# Side-chain replacements in a minibinder against an ECF sigma factor

The target is an RNA polymerase sigma-70 factor (ECF subfamily) from Acidimicrobiales.

Target sequence: MTAGGWTDVDDPALVTRALDRDDAAFGELLRRHRGAALRVAAVITGSTDDAPDVVQEAFVRAHGRLGTFRGESSARSWLLRVVANEAKNHVRGRTRRRRHEDRHFRLGLRSTDTAEPTDVAAERRLEHERVAAALGRLGRRDREVLGCRFLAGLTEAETADVLGVPVGTVKSRTSRALDRMARELEEQGR

Starting binder sequence: MSALEKIFENVVKIYKKGSSESRKEALKLLIKALKKIAKEDISDEEVRKINDKYGDDIWEIFFG

In silico complex, binder last:
Amino acid sequence: MTAGGWTDVDDPALVTRALDRDDAAFGELLRRHRGAALRVAAVITGSTDDAPDVVQEAFVRAHGRLGTFRGESSARSWLLRVVANEAKNHVRGRTRRRRHEDRHFRLGLRSTDTAEPTDVAAERRLEHERVAAALGRLGRRDREVLGCRFLAGLTEAETADVLGVPVGTVKSRTSRALDRMARELEEQGR
Amino acid sequence: MSALEKIFENVVKIYKKGSSESRKEALKLLIKALKKIAKEDISDEEVRKINDKYGDDIWEIFFG
Repeated sequence: MTAGGWTDVDDPALVTRALDRDDAAFGELLRRHRGAALRVAAVITGSTDDAPDVVQEAFVRAHGRLGTFRGESSARSWLLRVVANEAKNHVRGRTRRRRHEDRHFRLGLRSTDTAEPTDVAAERRLEHERVAAALGRLGRRDREVLGCRFLAGLTEAETADVLGVPVGTVKSRTSRALDRMARELEEQGR
Repeated sequence: MSALEKIFENVVKIYKKGSSESRKEALKLLIKALKKIAKEDISDEEVRKINDKYGDDIWEIFFG
């Protein structure tokens, strides 16, 4: 929203200042990446409703772990890895109370469907619903690998570590998930 | 700029043309590019660079 004069400060500088107890710099780092964090959490958990709480827990953890960041990746990639870990933990904690997450994908599209009465607006909404439906038909494990690999930007090895699976499993699930997405979108898009 | 980066740059360019046809084409090309990453031995550094630069675009093409 209001940037407050952070325009010329890059992420490495924000990290340096945050390590020196500048909470405002840490807050700005989080603000820059909150949108991506919510997306990663939503895809991995399958729930836009769960995403804000997951991100908040992840950001608290990231604050306590900031001193372990060594700059071997971007601060964005490091932060999104923390988010992916928390999202995975969240899913494990609710497995026995699993709700179907069709609403998650429809809620994500809701932000674009305010009062647009034209054929263009209707077509855009239908396109987004097709993608969300295809994503919702993936199994949880396939959504997790897509979220980690392509929304959080984790490598295959990092994804394997976060999900607790062999790297070969990451490769095969990613390929299967993308093949399924392609088929679902082709069938819906005729 | 790597060959992979050029592919994602083109995908985003097609998406931004804004028509329903161009958005569908961009989505098909995006999935093809992601399958290329998933099947090839792309370095960790290259994958991170792609996501740092195009991650928000990937999200928008899927969900925007």

All structures and binding changes described here are computed predictions, not measurements.

## L34R and K35M

In binder helix 2, Leu34 rests on target Phe150 and Leu178, while Lys35 touches Leu178 and forms a salt bridge with Asp179. The model indicates greatly impaired binding with L34R and K35M. The candidate has no reliable placement, perhaps because a charge enters a hydrophobic patch as the salt bridge disappears.

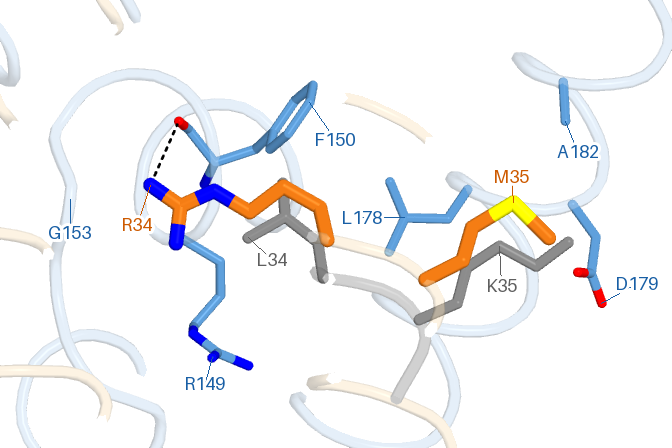
L34R and K35M near target Phe150, Leu178 and Asp179, with old side chains gray, new ones orange and target residues blue. In every panel, a dashed line is a polar contact in that particular model; the discussion ignores those that don't recur across predictions.

## K24R and F63V

Binder Lys24, in helix 2, lies near the like-charged target Arg130, and Phe63, in helix 3, contacts target Leu135. Predicted binding with K24R and F63V improves greatly, and this candidate becomes the parent sequence. Arg24 remains near Arg130 but forms a salt bridge with target Glu127. Val63 meets target Leu107 and Gly108 and makes a backbone hydrogen bond to His128. Either charge pairing or the smaller side chain's fit could be responsible.

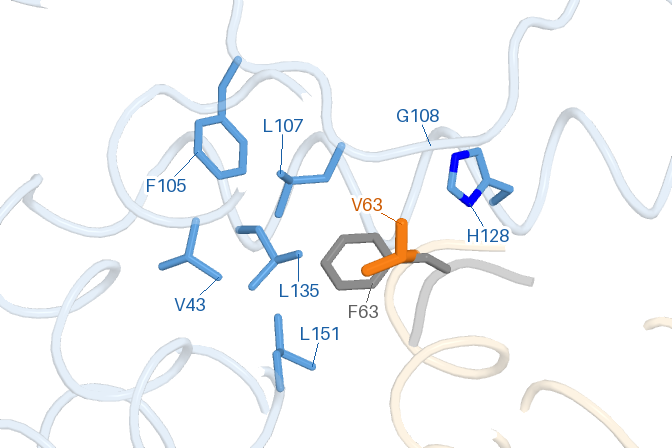
F63V near target Leu107, Gly108, His128 and Leu135.

## I31M and W59E

Binder Ile31 (helix 2) contacts target Met181 and Ala182, and Trp59 (helix 3) lies against target Arg39 and Leu151. Modelled with the target, the I31M and W59E candidate seems a much weaker binder. No dependable complex emerges, plausibly because glutamate cannot replace tryptophan's broad nonpolar surface, although Met31 may contribute.

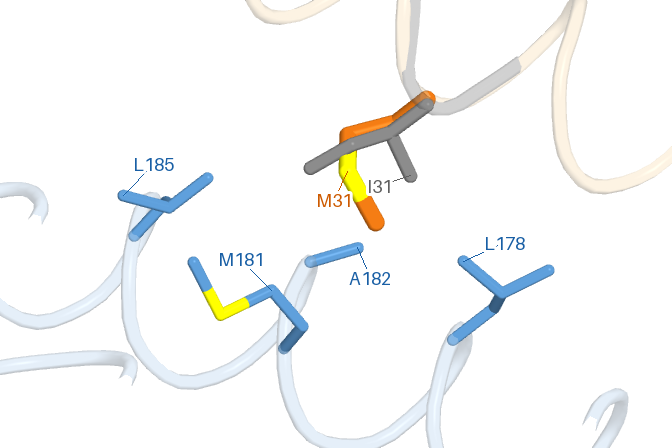
I31M near target Met181 and Ala182.

## L34K and K35Q

These replacements alter the binder's Leu34 and Lys35, which cover target Phe150, Leu178 and Asp179. The model reports strongly impaired binding. Lys34 still reaches Phe150 and Leu178, and Gln35 hydrogen-bonds to Asp179. The likely costs are a charge held against nonpolar groups and the loss of an ion pair.

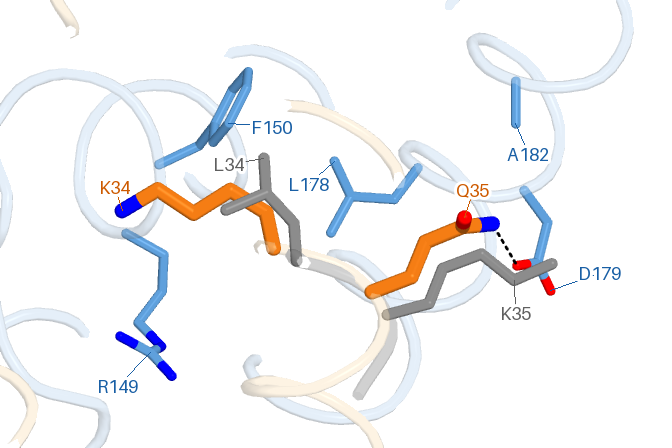
L34K and K35Q near target Phe150, Leu178 and Asp179.

## L27W and R48T

Binder Leu27 (helix 2) touches target Val131 and Leu185, and Arg48 (helix 3) pairs with target Glu158. Computed binding with L27W and R48T holds roughly level, and the parent sequence stays. Trp27 reaches target Met181 as binder Ile31 and Phe62 lose it, so packing may simply be redistributed. Binder Thr48 only grazes target Thr155, suggesting that the salt bridge is dispensable.

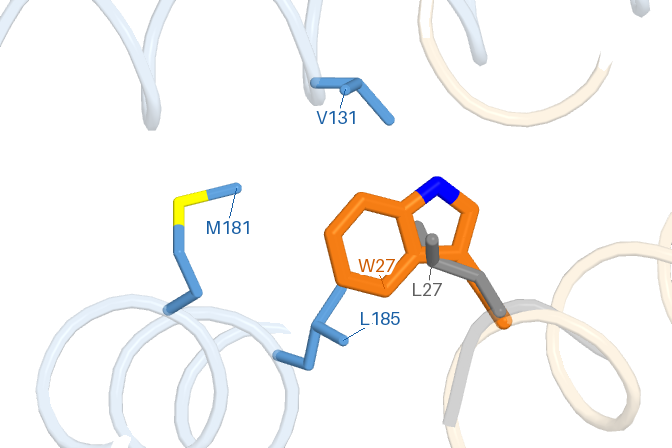
L27W near target Val131, Met181 and Leu185.

## L34K and V63A

Binder Leu34 sits on target Phe150 and Leu178, and Val63 on target Leu107 and Gly108. The modelled candidate with L34K and V63A appears to bind far more weakly. Its position is unresolved. Charge at position 34 is again a suspect, and alanine also offers less packing surface.

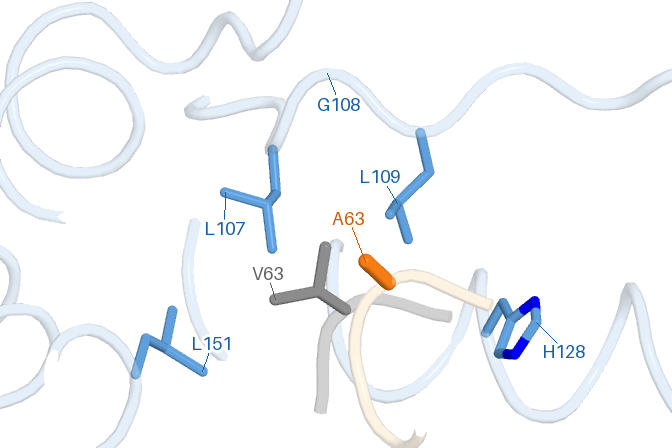
V63A near target Leu107, Gly108 and His128.

## R48E and F62H

In binder helix 3, Arg48 pairs with target Glu158, and Phe62 nestles among target Leu135, Leu151 and Met181. The prediction for R48E and F62H is severely impaired binding. No trustworthy arrangement is found. Glu48 may repel Glu158, and histidine may be too polar for the site it inherits.

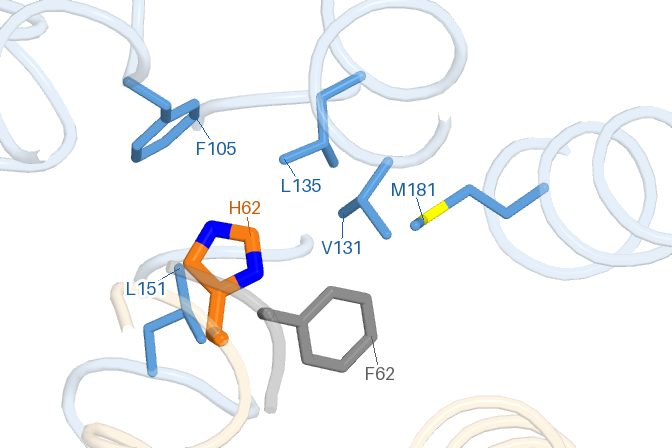
F62H near target Leu135, Leu151 and Met181.

## R23H and K39A

In binder helix 2, Arg23 presses against the like-charged target Arg124, and Lys39 forms a salt bridge with target Asp179. Predicted binding with R23H and K39A improves, and both are carried forward. His23 settles against target Glu127 and His128, Ala39 has no lasting contact, and binder Tyr15 gains a hydrogen bond to Arg124. Relief of repulsion may outweigh the lost salt bridge.

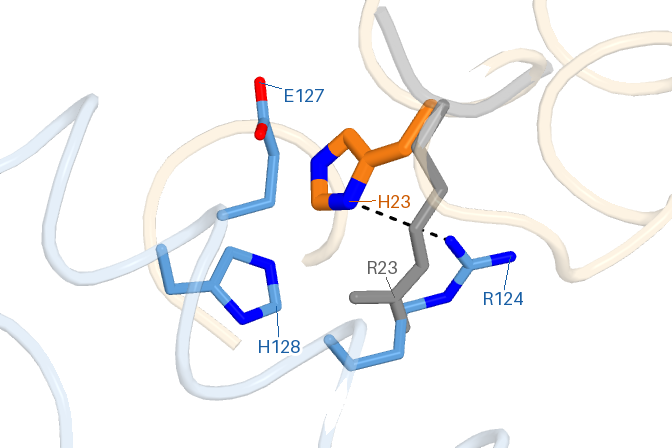
R23H near target Arg124, Glu127 and His128.

## L27I and A39D

Binder Leu27 contacts target Val131 and Leu185, whereas Ala39 lacks a stable partner. In the modelled complex, the L27I and A39D candidate seems a stronger binder, and it becomes the parent sequence. Ile27 keeps only Val131, while binder Asp39 and Lys35 both hydrogen-bond to target Ser175. These bonds, isoleucine's shape, or both may explain the gain.

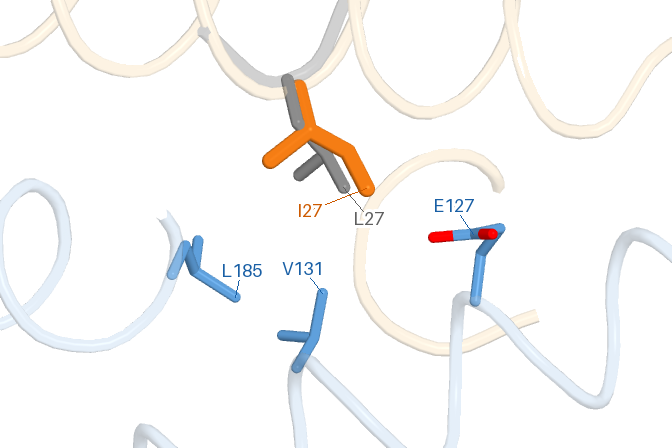
L27I near target Val131 and Leu185.

## H23R and N51Y

Binder His23 touches target Arg124, Glu127 and His128, and Asn51 (helix 3) hydrogen-bonds to the target backbone at Gly153. The model shows essentially unaltered binding with H23R and N51Y, and neither is kept. Tyr51 packs against target Phe150 and bonds to its backbone, while Arg23 meets Arg124 and binder Tyr15 loses it. Gains and losses may cancel.

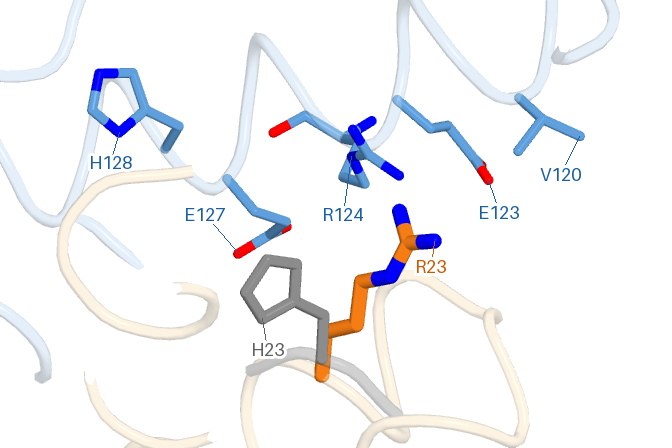
H23R near target Arg124, Glu127 and His128.

## I31E and K35Y

Binder Ile31 rests on target Met181 and Ala182, and Lys35 engages target Ser175, Leu178 and Asp179. Expected binding with I31E and K35Y worsens sharply. The binder cannot be placed with confidence, possibly because a carboxylate faces nonpolar surface and tyrosine cannot supply the salt bridge.

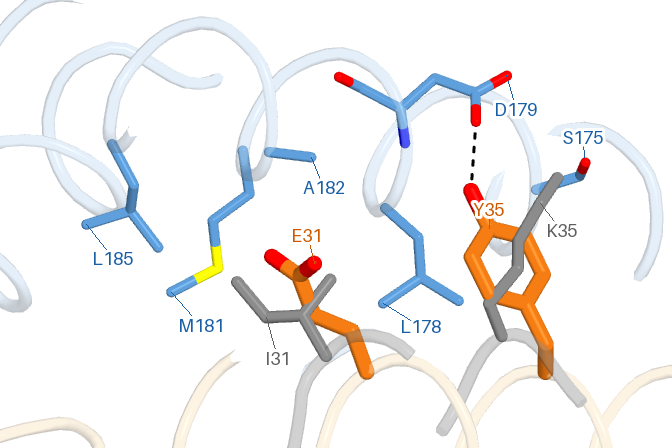
I31E and K35Y near target Asp179, Met181 and Ala182.

## S20K and I27L

Binder Ser20 (helix 2) hydrogen-bonds to target Glu123 and Glu127, and Ile27 touches target Val131. The S20K and I27L candidate is seemingly a weaker binder when modelled. Lys20 merely brushes Glu127, Leu27 shifts to target Leu185, and binder Tyr15 loses target Arg124. Lost hydrogen bonds or the shifted packing could account for the decline.

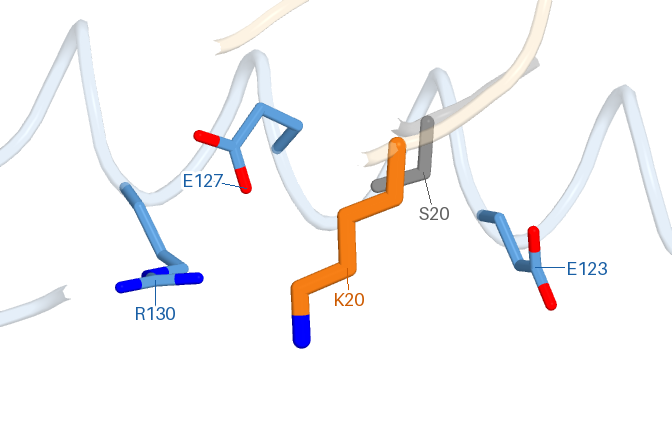
S20K near target Glu123, Glu127 and Arg130.

## H23T and L34V

Binder His23 lies against target Arg124, Glu127 and His128, and Leu34 against target Phe150 and Leu178. Model output for H23T and L34V indicates impaired binding. Thr23 hydrogen-bonds to Arg124 but leaves His128, and Val34 keeps leucine's partners. The smaller side chains may fill their sites less completely.

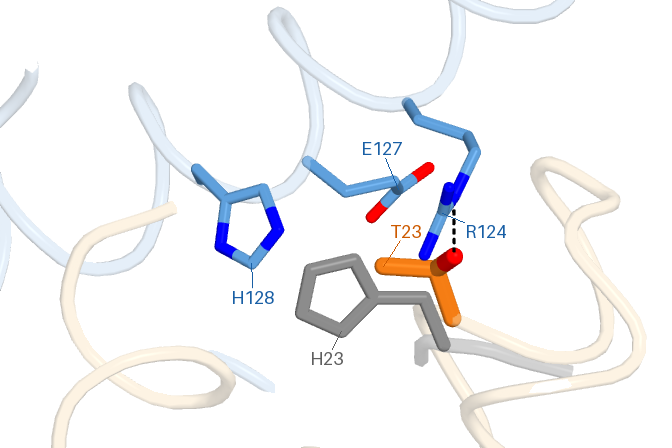
H23T near target Arg124, Glu127 and His128.

## L34I and F62L

Binder Leu34 contacts target Phe150 and Leu178, and Phe62 now lies on target Val131 and Leu151. Predicted binding with L34I and F62L worsens. Both new residues keep the same partners, so their contacts do not explain the result. Elsewhere, binder Tyr15 and Ile31 lose packing against target Arg124 and Met181, respectively.

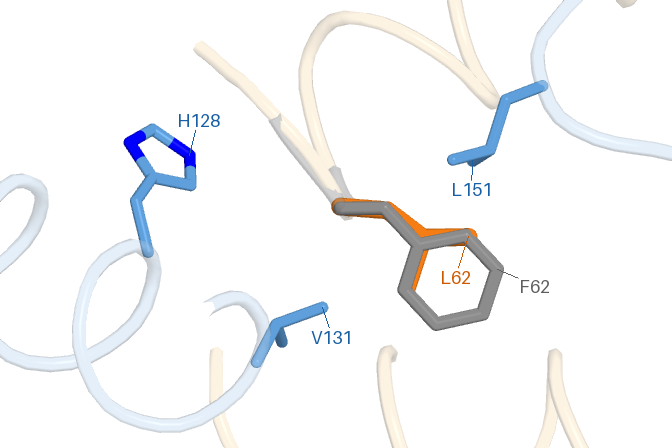
F62L near target His128, Val131 and Leu151.

## S20K and R48K

Binder Ser20 bonds to target Glu123 and Glu127, while Arg48 now only skims target Thr155 and Glu158. Modelled with S20K and R48K, the candidate seems no different as a binder and is not adopted. Lys20 keeps Glu123 but loses Glu127, and Lys48 has no persistent partner. This tolerance of Lys20 suggests, without isolating it, that I27L contributes to the decline seen with S20K and I27L.

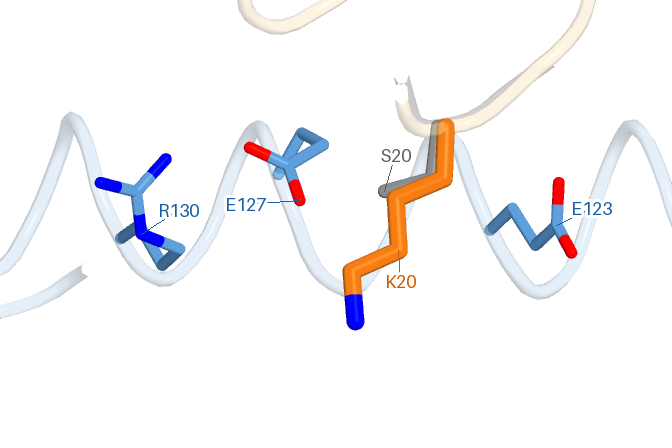
S20K beside target Glu123, Glu127 and Arg130.

## R23H, K24R, L27I, K39D and F63V combined

The best design is the parent sequence established by L27I and A39D. It has a confidently modelled interface and is predicted to bind far better than the starting binder.

Final sequence: MSALEKIFENVVKIYKKGSSESHREAIKLLIKALKKIADEDISDEEVRKINDKYGDDIWEIFVG

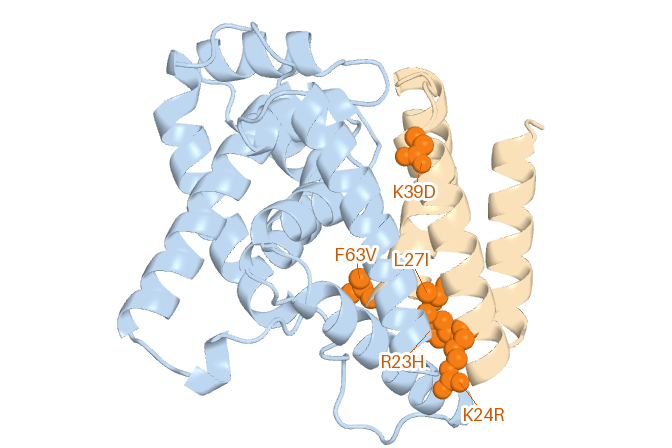
The final complex, with the target pale blue, the binder pale orange and side chains that differ from the start as orange spheres.

The predictions favor a hydrophobic core on the binder: Leu34 on target Phe150 and Leu178, Ile31 on target Met181 and Ala182, Ile27 on target Val131, and the aromatic Trp59 and Phe62 with the compact Val63 around target Leu151. Around this core, they favor complementary polar groups: binder Arg24 opposite target Glu127, Lys35 opposite target Asp179, Asp39 beside target Ser175, and His23 and Tyr15 beside target Arg124. Binder position 48 appears to tolerate threonine or lysine.

The predictions disfavor candidates that put charge at binder positions 31, 34 or 59, remove the charge of Lys35, or replace Leu34 and Phe62, even conservatively. Because every candidate carries paired replacements, these preferences for individual positions remain inferences.